Swaps at the interface of a minibinder and a DUF4440 domain-containing protein

The surface that the binder covered on its target, a DUF4440 domain-containing protein from Bacteroidota, comprised a helical face bearing tyrosines and an arginine, strands with aliphatic and aromatic side chains, and loops containing proline and serine. The minibinder had 63 residues and four helices.

Target sequence: MIRGEVWKTVRGINRHWAVTEDMDSLALLLHPDMVMVSPDSKEPIRGRKQIVESYRGYARYAQTVSLVEREPSVQLYHNNKTAVVTYLYDLVIKVPSGETQQYSGRDMYTLIFEGGRWVAVAQHYSSLP

Starting binder: RELTDEEKLVAAAVPAAITGNYSVLSDEFKKQGMSPEEQVEFLRKNFGDEMFFKGLIKAFEEQ

Backbone model:
Amino acid sequence: MIRGEVWKTVRGINRHWAVTEDMDSLALLLHPDMVMVSPDSKEPIRGRKQIVESYRGYARYAQTVSLVEREPSVQLYHNNKTAVVTYLYDLVIKVPSGETQQYSGRDMYTLIFEGGRWVAVAQHYSSLP
Amino acid sequence: RELTDEEKLVAAAVPAAITGNYSVLSDEFKKQGMSPEEQVEFLRKNFGDEMFFKGLIKAFEEQ
């Protein structure tokens, strides 16, 4: 039940940026002070606003053809108020040239239960070699 | 249809921003004979307002 709700929240985040490109709905699942660590930057992106703008930029320059999450794991801590979620992903995109490209990677989210719902407070993703 | 030189660079920049692997983009800059300064100018001109490319731009500024 609780693990299922956490996983549903993470899948919702992914659906919003990758499938529907609904940045307003995405923002509702992110904590205002969220931090994202991405493989292309030495410095984390800090704050919900900046993270949403990064996803908005992605959506301008790439069309997600498919995003498949594999081997999800949900760990609960702090009386079921903190969750750590990990999974492997396969991402297929179309770039502006029309070319299709495929990437595999791994993703980690940290979420808290706050105000009657789960919100993401941190994310780290990286490409598999 | 043949991609323009600029379109080739844009197509290489998107995967670089996603993965952090710059090799394809760096190779394309070299093929086009672009100096480090010209590379940064291209990225700033095309992507300077985009949060998605901020890490990529900074990496090339620091090369």
């Amino acid at each position: 039940m609780i693990r299922g709700e956490v996983w549903k929240t993470v899948r919702g985040i992914n659906r919003h940026w990758a499938v529907t490109e609904d940045m307003d709905s995405l923002a509702l699942l992110l904590h205002p002070d969220m931090v994202m660590v991405s493989p292309d930057s030495k410095e984390p992106i800090r704050g919900r606003k900046q993270i949403v703008e990064s996803y908005r930029g992605y959506a301008r320059y790439a069309q997600t053809v498919s995003l498949v999450e594999r081997e999800p794991s949900v760990q609960l801590y702090h009386n079921n108020k903190t969750a750590v979620v990990t999974y492997l992903y396969d991402l297929v995109i179309k770039v502006p040239s029309g070319e299709t490209q495929q990437y595999s990677g791994r993703d980690m989210y940290t979420l808290i239960f706050e105000g009657g719902r789960w919100v993401a407070v941190a994310q780290h993703y990286s490409s598999l070699p | 249809r043949e991609l323009t030189d600029e379109e080739k660079l844009v197509a290489a920049a998107v995967p670089a921003a996603i993965t952090g692997n710059y090799s394809v983009l760096s190779d394309e800059f070299k093929k086009q004979g672009m100096s480090p300064e010209e590379q940064v100018e291209f990225l700033r001109k095309n992507f300077g307002d985009e949060m998605f490319f901020k890490g990529l731009i900074k990496a090339f500024e620091e090369q």

At the start, the binder's first helix lay against target Y58, Y61, V95, Q101 and Y103. Binder Y22 reached the target's D40 loop, while binder F47 and residues 50 to 53 covered the helical face. All structures and binding changes here were computed by a model, not measured. Each candidate was made from, and compared with, the best design so far, called the parent.

1. With P15→K in the first helix, the modelled interaction became much stronger. Proline had touched target Q101 and Y103, and lysine kept only Y103. Binder A11 gained a backbone hydrogen bond to target Q101, and binder R1 and E7 engaged target S97, while binder L3, V14 and I18 lost contacts. Replacing proline, which cannot donate a helical hydrogen bond, may have let the helix settle differently. This candidate became the parent.

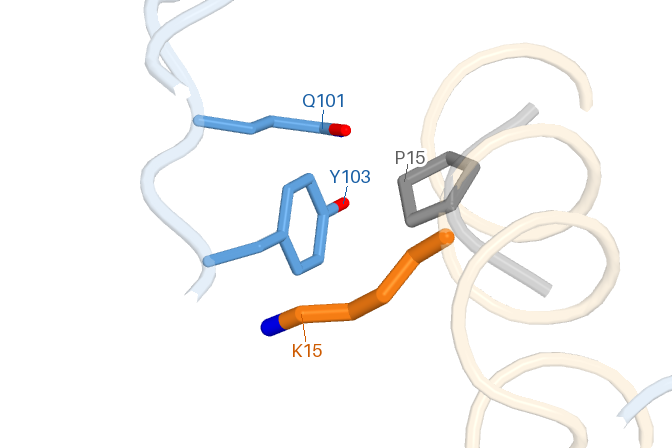
P15→K beside target Q101 and Y103, with the old side chain gray, the new one orange and target residues blue. The close-ups each come from a single predicted structure, whose polar contacts are dashed; only those that persist from model to model count as bonds in the text.

2. Pairing I18→A with Y22→I left the modelled interaction about the same, and the parent stayed. Alanine touched target Y103 as isoleucine had, but binder position 22 lost its packing and hydrogen bond with target D40. Binder T19 traded packing against target S127 for a backbone hydrogen bond, possibly offsetting that loss.

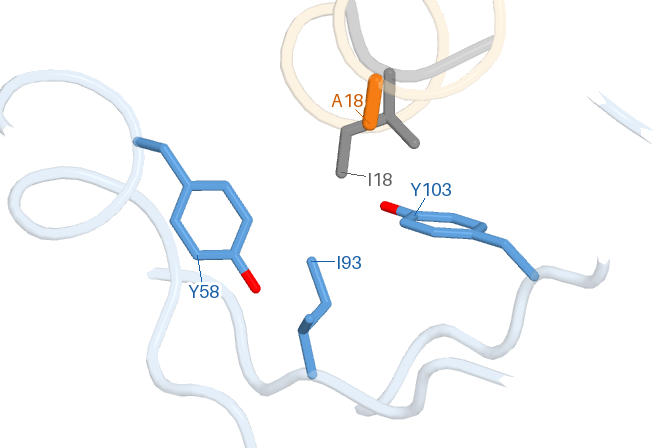
I18→A with target Y58, I93 and Y103.

3. Y22→R and M51→R made the candidate much less likely to bind, by the model. Tyrosine had held target D40, and methionine had lain across target Q50, E53 and S54. Neither arginine found a lasting partner, and the binder shifted. Flexible, charged side chains seemed poor substitutes, though their separate effects were unknown.

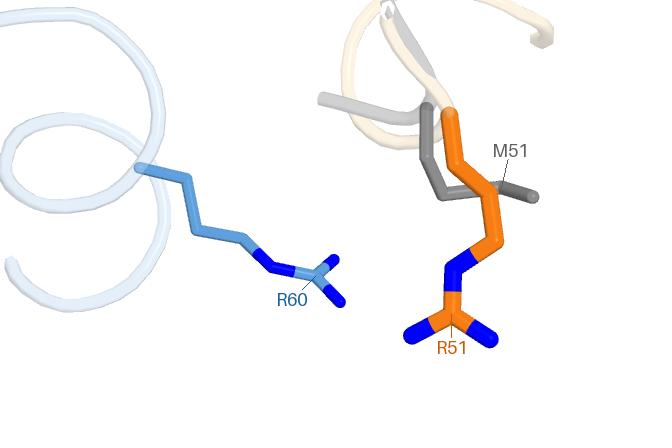
M51→R near target R60, with the old binder laid onto the new pose.

4. After A17→E and T19→E in the first helix, the modelled interaction was far weaker. Alanine had only grazed target D40 and Y125, while threonine had rested on target Y103 and S127. The model could no longer place the binder reliably. Repulsion from the target's acidic D40, or the cost of burying a carboxylate, could have contributed.

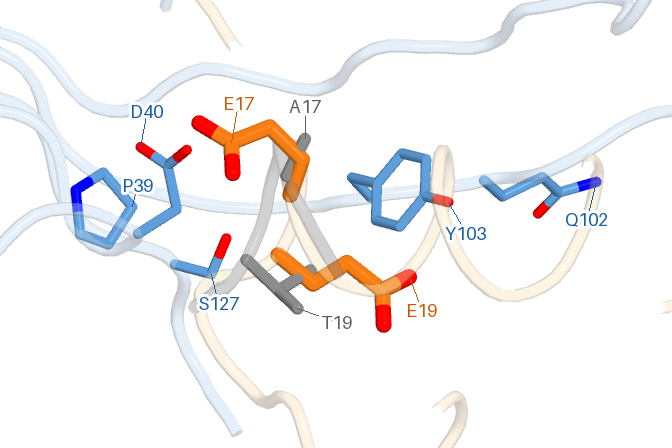
A17→E and T19→E laid onto the parent's pose, near target D40, Y103 and S127.

5. The loop swaps G20→L and E50→Y greatly weakened the modelled interaction. Leucine packed against target P39, which glycine had scarcely reached. Tyrosine covered target G57, R60 and Y61, but replaced glutamate's salt bridge to R60 with a hydrogen bond. Binder T19 let go of target S127, and binder Y22 of target D40, so the added bulk may have disturbed the fit.

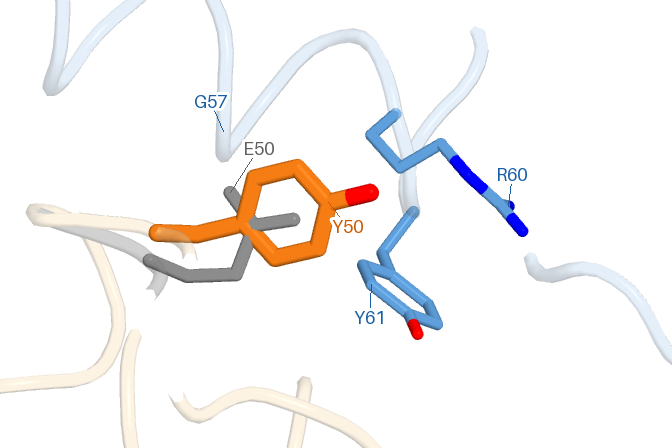
E50→Y with target G57, R60 and Y61.

6. A candidate with F47→L in the third helix was far less likely to bind, by the model. Phenylalanine had leaned on target Y61, and with leucine the binder's placement became uncertain. Among this parent's neighboring residues, the smaller side chain perhaps gave the tyrosine ring too little support.

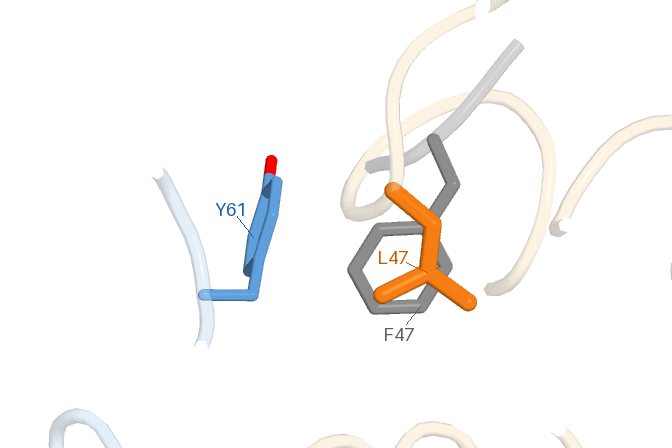
F47→L laid onto the parent's pose, beside target Y61.

7. I18→F made the modelled interaction much weaker. Isoleucine had touched target Y103, whereas phenylalanine reached from the first helix to target Y58, L91 and I93 as well. These extra hydrophobic contacts did not explain the decline, although the rigid ring may have fitted awkwardly.

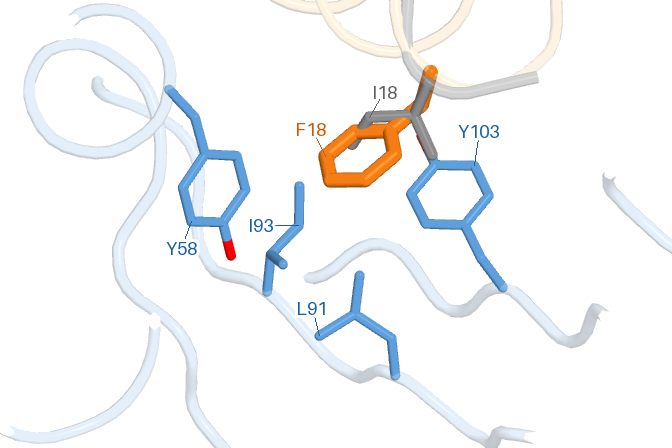
I18→F among target Y58, L91, I93 and Y103.

8. With R1→S and K58→H, near opposite ends of the binder, binding became much less likely in the model. Arginine's hydrogen bond to the backbone of target S97 disappeared, as did lysine's marginal contact with target E43. The shorter side chains may have lacked the reach or the positive charge, but neither swap was isolated.

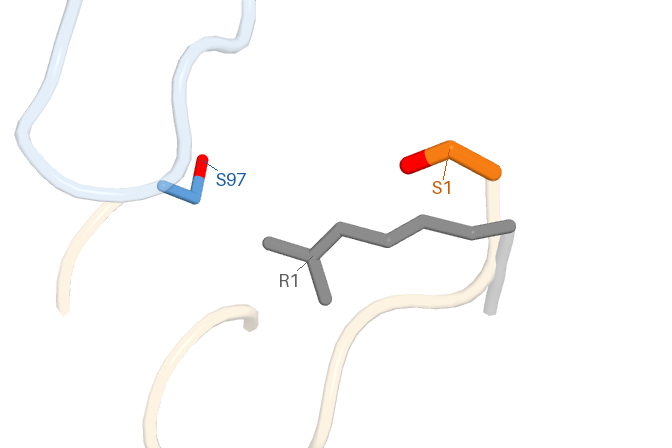
R1→S near target S97.

9. A11→L in the first helix weakened the modelled interaction. Leucine packed against target V95 and Q101, and binder L3 met target E99, but alanine's backbone hydrogen bond to Q101 was gone. A small side chain probably allowed the close approach that this bond needed.

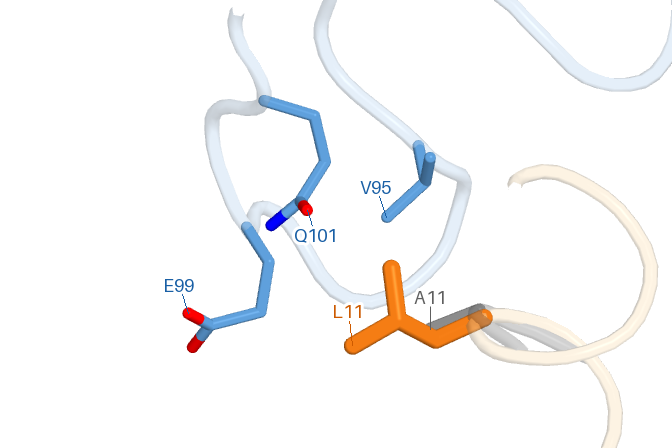
A11→L with target V95, E99 and Q101.

10. The model rated K15→N with G55→E less likely to bind. Asparagine hydrogen-bonded to target Y103 instead of packing against it as lysine had. In the fourth helix, glutamate pressed on target S41, where glycine had only skirted D40 and S41. The cost could have come from losing lysine's long chain or from adding an acid beside an acidic loop.

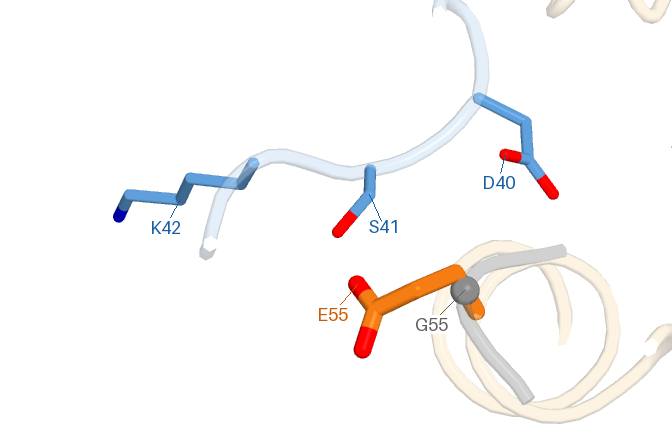
G55→E beside target D40, S41 and K42.

11. When F47→L was combined with E50→N, the modelled interaction grew stronger. Both positions still touched target Y61, now joined by binder V10. Asparagine gave up the salt bridge to target R60, but packed against target G57 and hydrogen-bonded to its backbone. Since leucine alone had fared badly, asparagine made the difference in that setting, perhaps because its short amide let the loop sit closer. Whether leucine itself helped was unknown. Both swaps passed into the new parent.

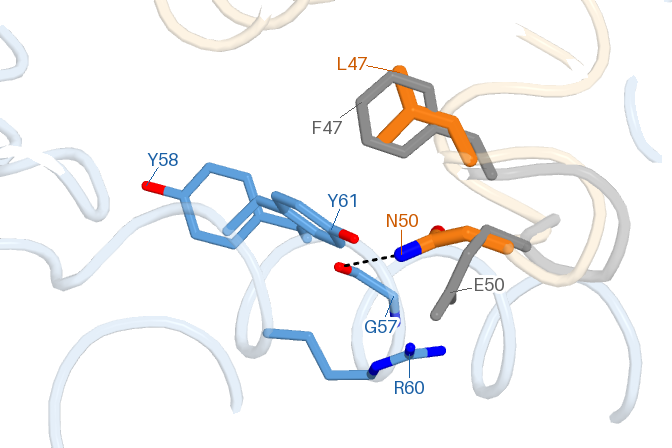
F47→L and E50→N with target G57, Y58, R60 and Y61.

12. D49→G together with G55→D left the candidate much less likely to bind, by the model. The binder's loop lost the aspartate that had formed a salt bridge with target R60, while a new aspartate replaced the glycine near target D40 and S41. No dependable arrangement emerged, possibly through lost attraction, new repulsion or both.

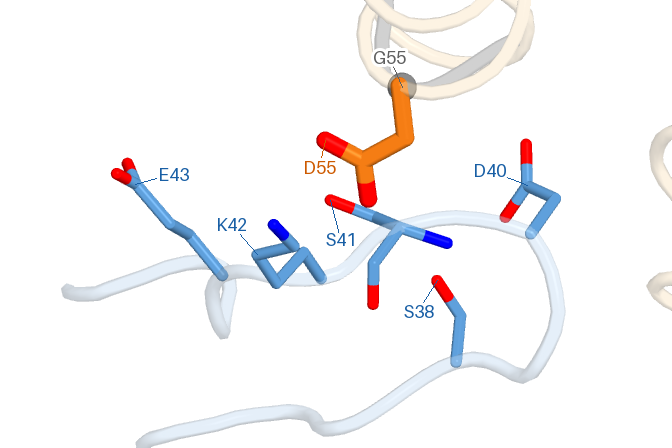
G55→D laid onto the parent's pose, near target D40, S41 and E43.

13. L3→V and E7→F produced a far weaker modelled interaction. Both original side chains had rested against target S97, and the altered binder could not be positioned with confidence. A large nonpolar ring may have suited this polar loop poorly, but the shortening at position 3 could also have mattered.

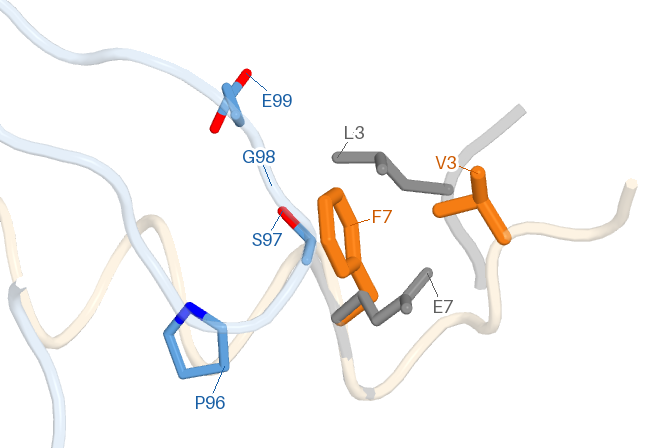
L3→V and E7→F laid onto the parent's pose, beside target P96, S97, G98 and E99.

14. For R1→S with F52→L, the predicted likelihood of binding fell sharply. Serine again failed to replace arginine's hydrogen bond to target S97. Leucine retained phenylalanine's contacts with target G57 and Y58, though without its flat aromatic face. Either loss might have been responsible.

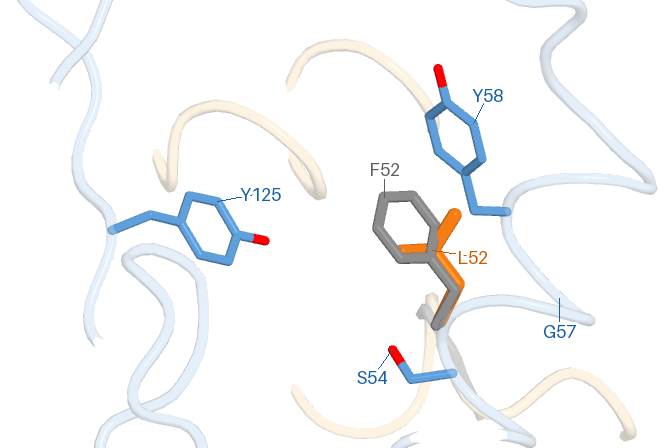
F52→L with target S54, G57, Y58 and Y125.

15. V10→R made binding less likely, by the model. Valine had packed against target Y61 and P96, whereas arginine merely brushed Y61. A new salt bridge between binder K58 and target E43 did not compensate, suggesting that a compact nonpolar group better suited those two rings.

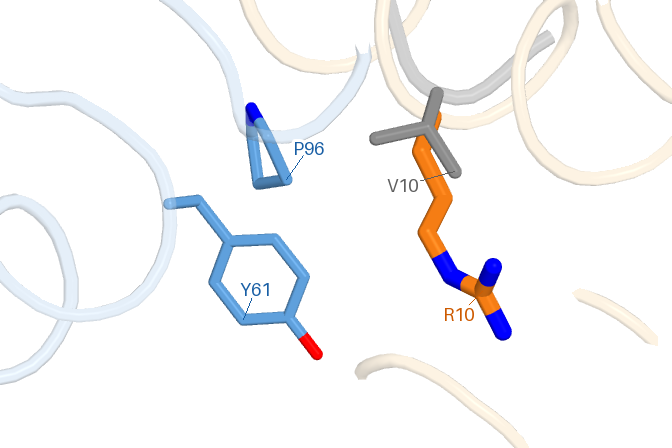
V10→R beside target Y61 and P96.

16. Under K15→F, the modelled interaction weakened greatly. Lysine had lain against target Y103, but phenylalanine yielded no trustworthy placement. The site apparently preferred a slender, flexible chain with a water-compatible tip to another aromatic ring.

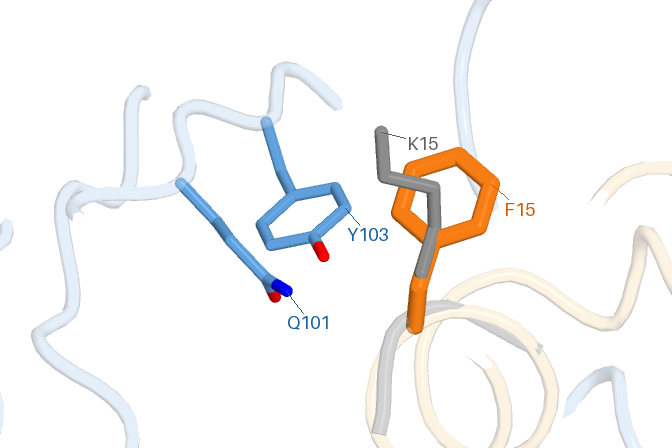
K15→F laid onto the parent's pose, near target Q101 and Y103.

17. F52→H in the fourth helix gave a weaker modelled interaction. Histidine kept the contacts with target G57 and Y58 and added S54, while binder I18 also reached Y58. The contacts alone did not account for the result; a more polar ring may have been costlier to bury.

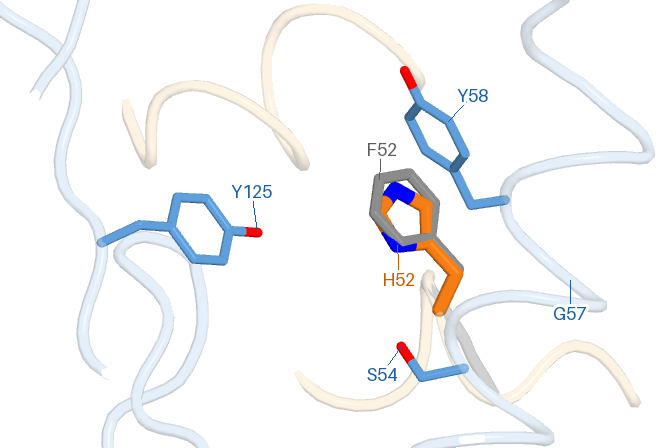
F52→H with target S54, G57, Y58 and Y125.

The best design overall was candidate 11, carrying P15→K, F47→L and E50→N. By the model, it was far more likely to bind than the starting design, and its interface was predicted with confidence.

Final binder: RELTDEEKLVAAAVKAAITGNYSVLSDEFKKQGMSPEEQVEFLRKNLGDNMFFKGLIKAFEEQ

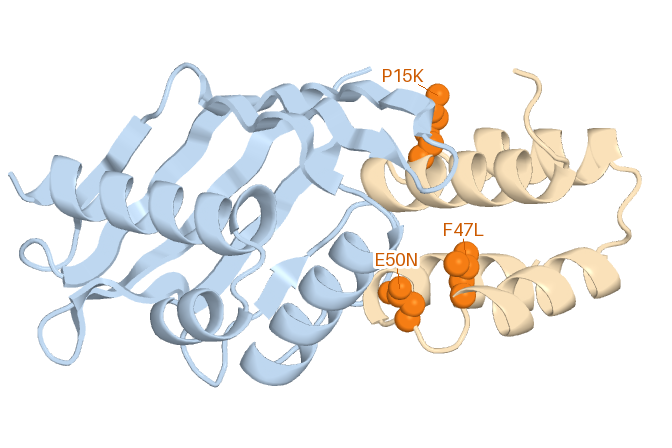
The final complex, with the target pale blue, the binder pale orange and the side chains that differ from the start as orange spheres.

On the target's helical face, the predictions favored nonpolar packing around Y61, supplied by binder V10, L47 and F53, although leucine at 47 succeeded only alongside N50 and its hydrogen bond to target G57. They preferred phenylalanine to histidine at binder position 52, against target G57 and Y58. Along the strands, they favored a small A11 near target Q101, and a flexible K15 and a modest aliphatic residue at 18 against target Y103.

Less certainly, because the swaps came in pairs, the predictions favored keeping binder R1 for target S97, binder D49 for target R60, and binder M51 along the helix, and avoiding new acids near the target's D40 loop. They disfavored bulk at binder position 11, aromatic rings at 15 and 18, and arginine at 10, even where the swap created new contacts.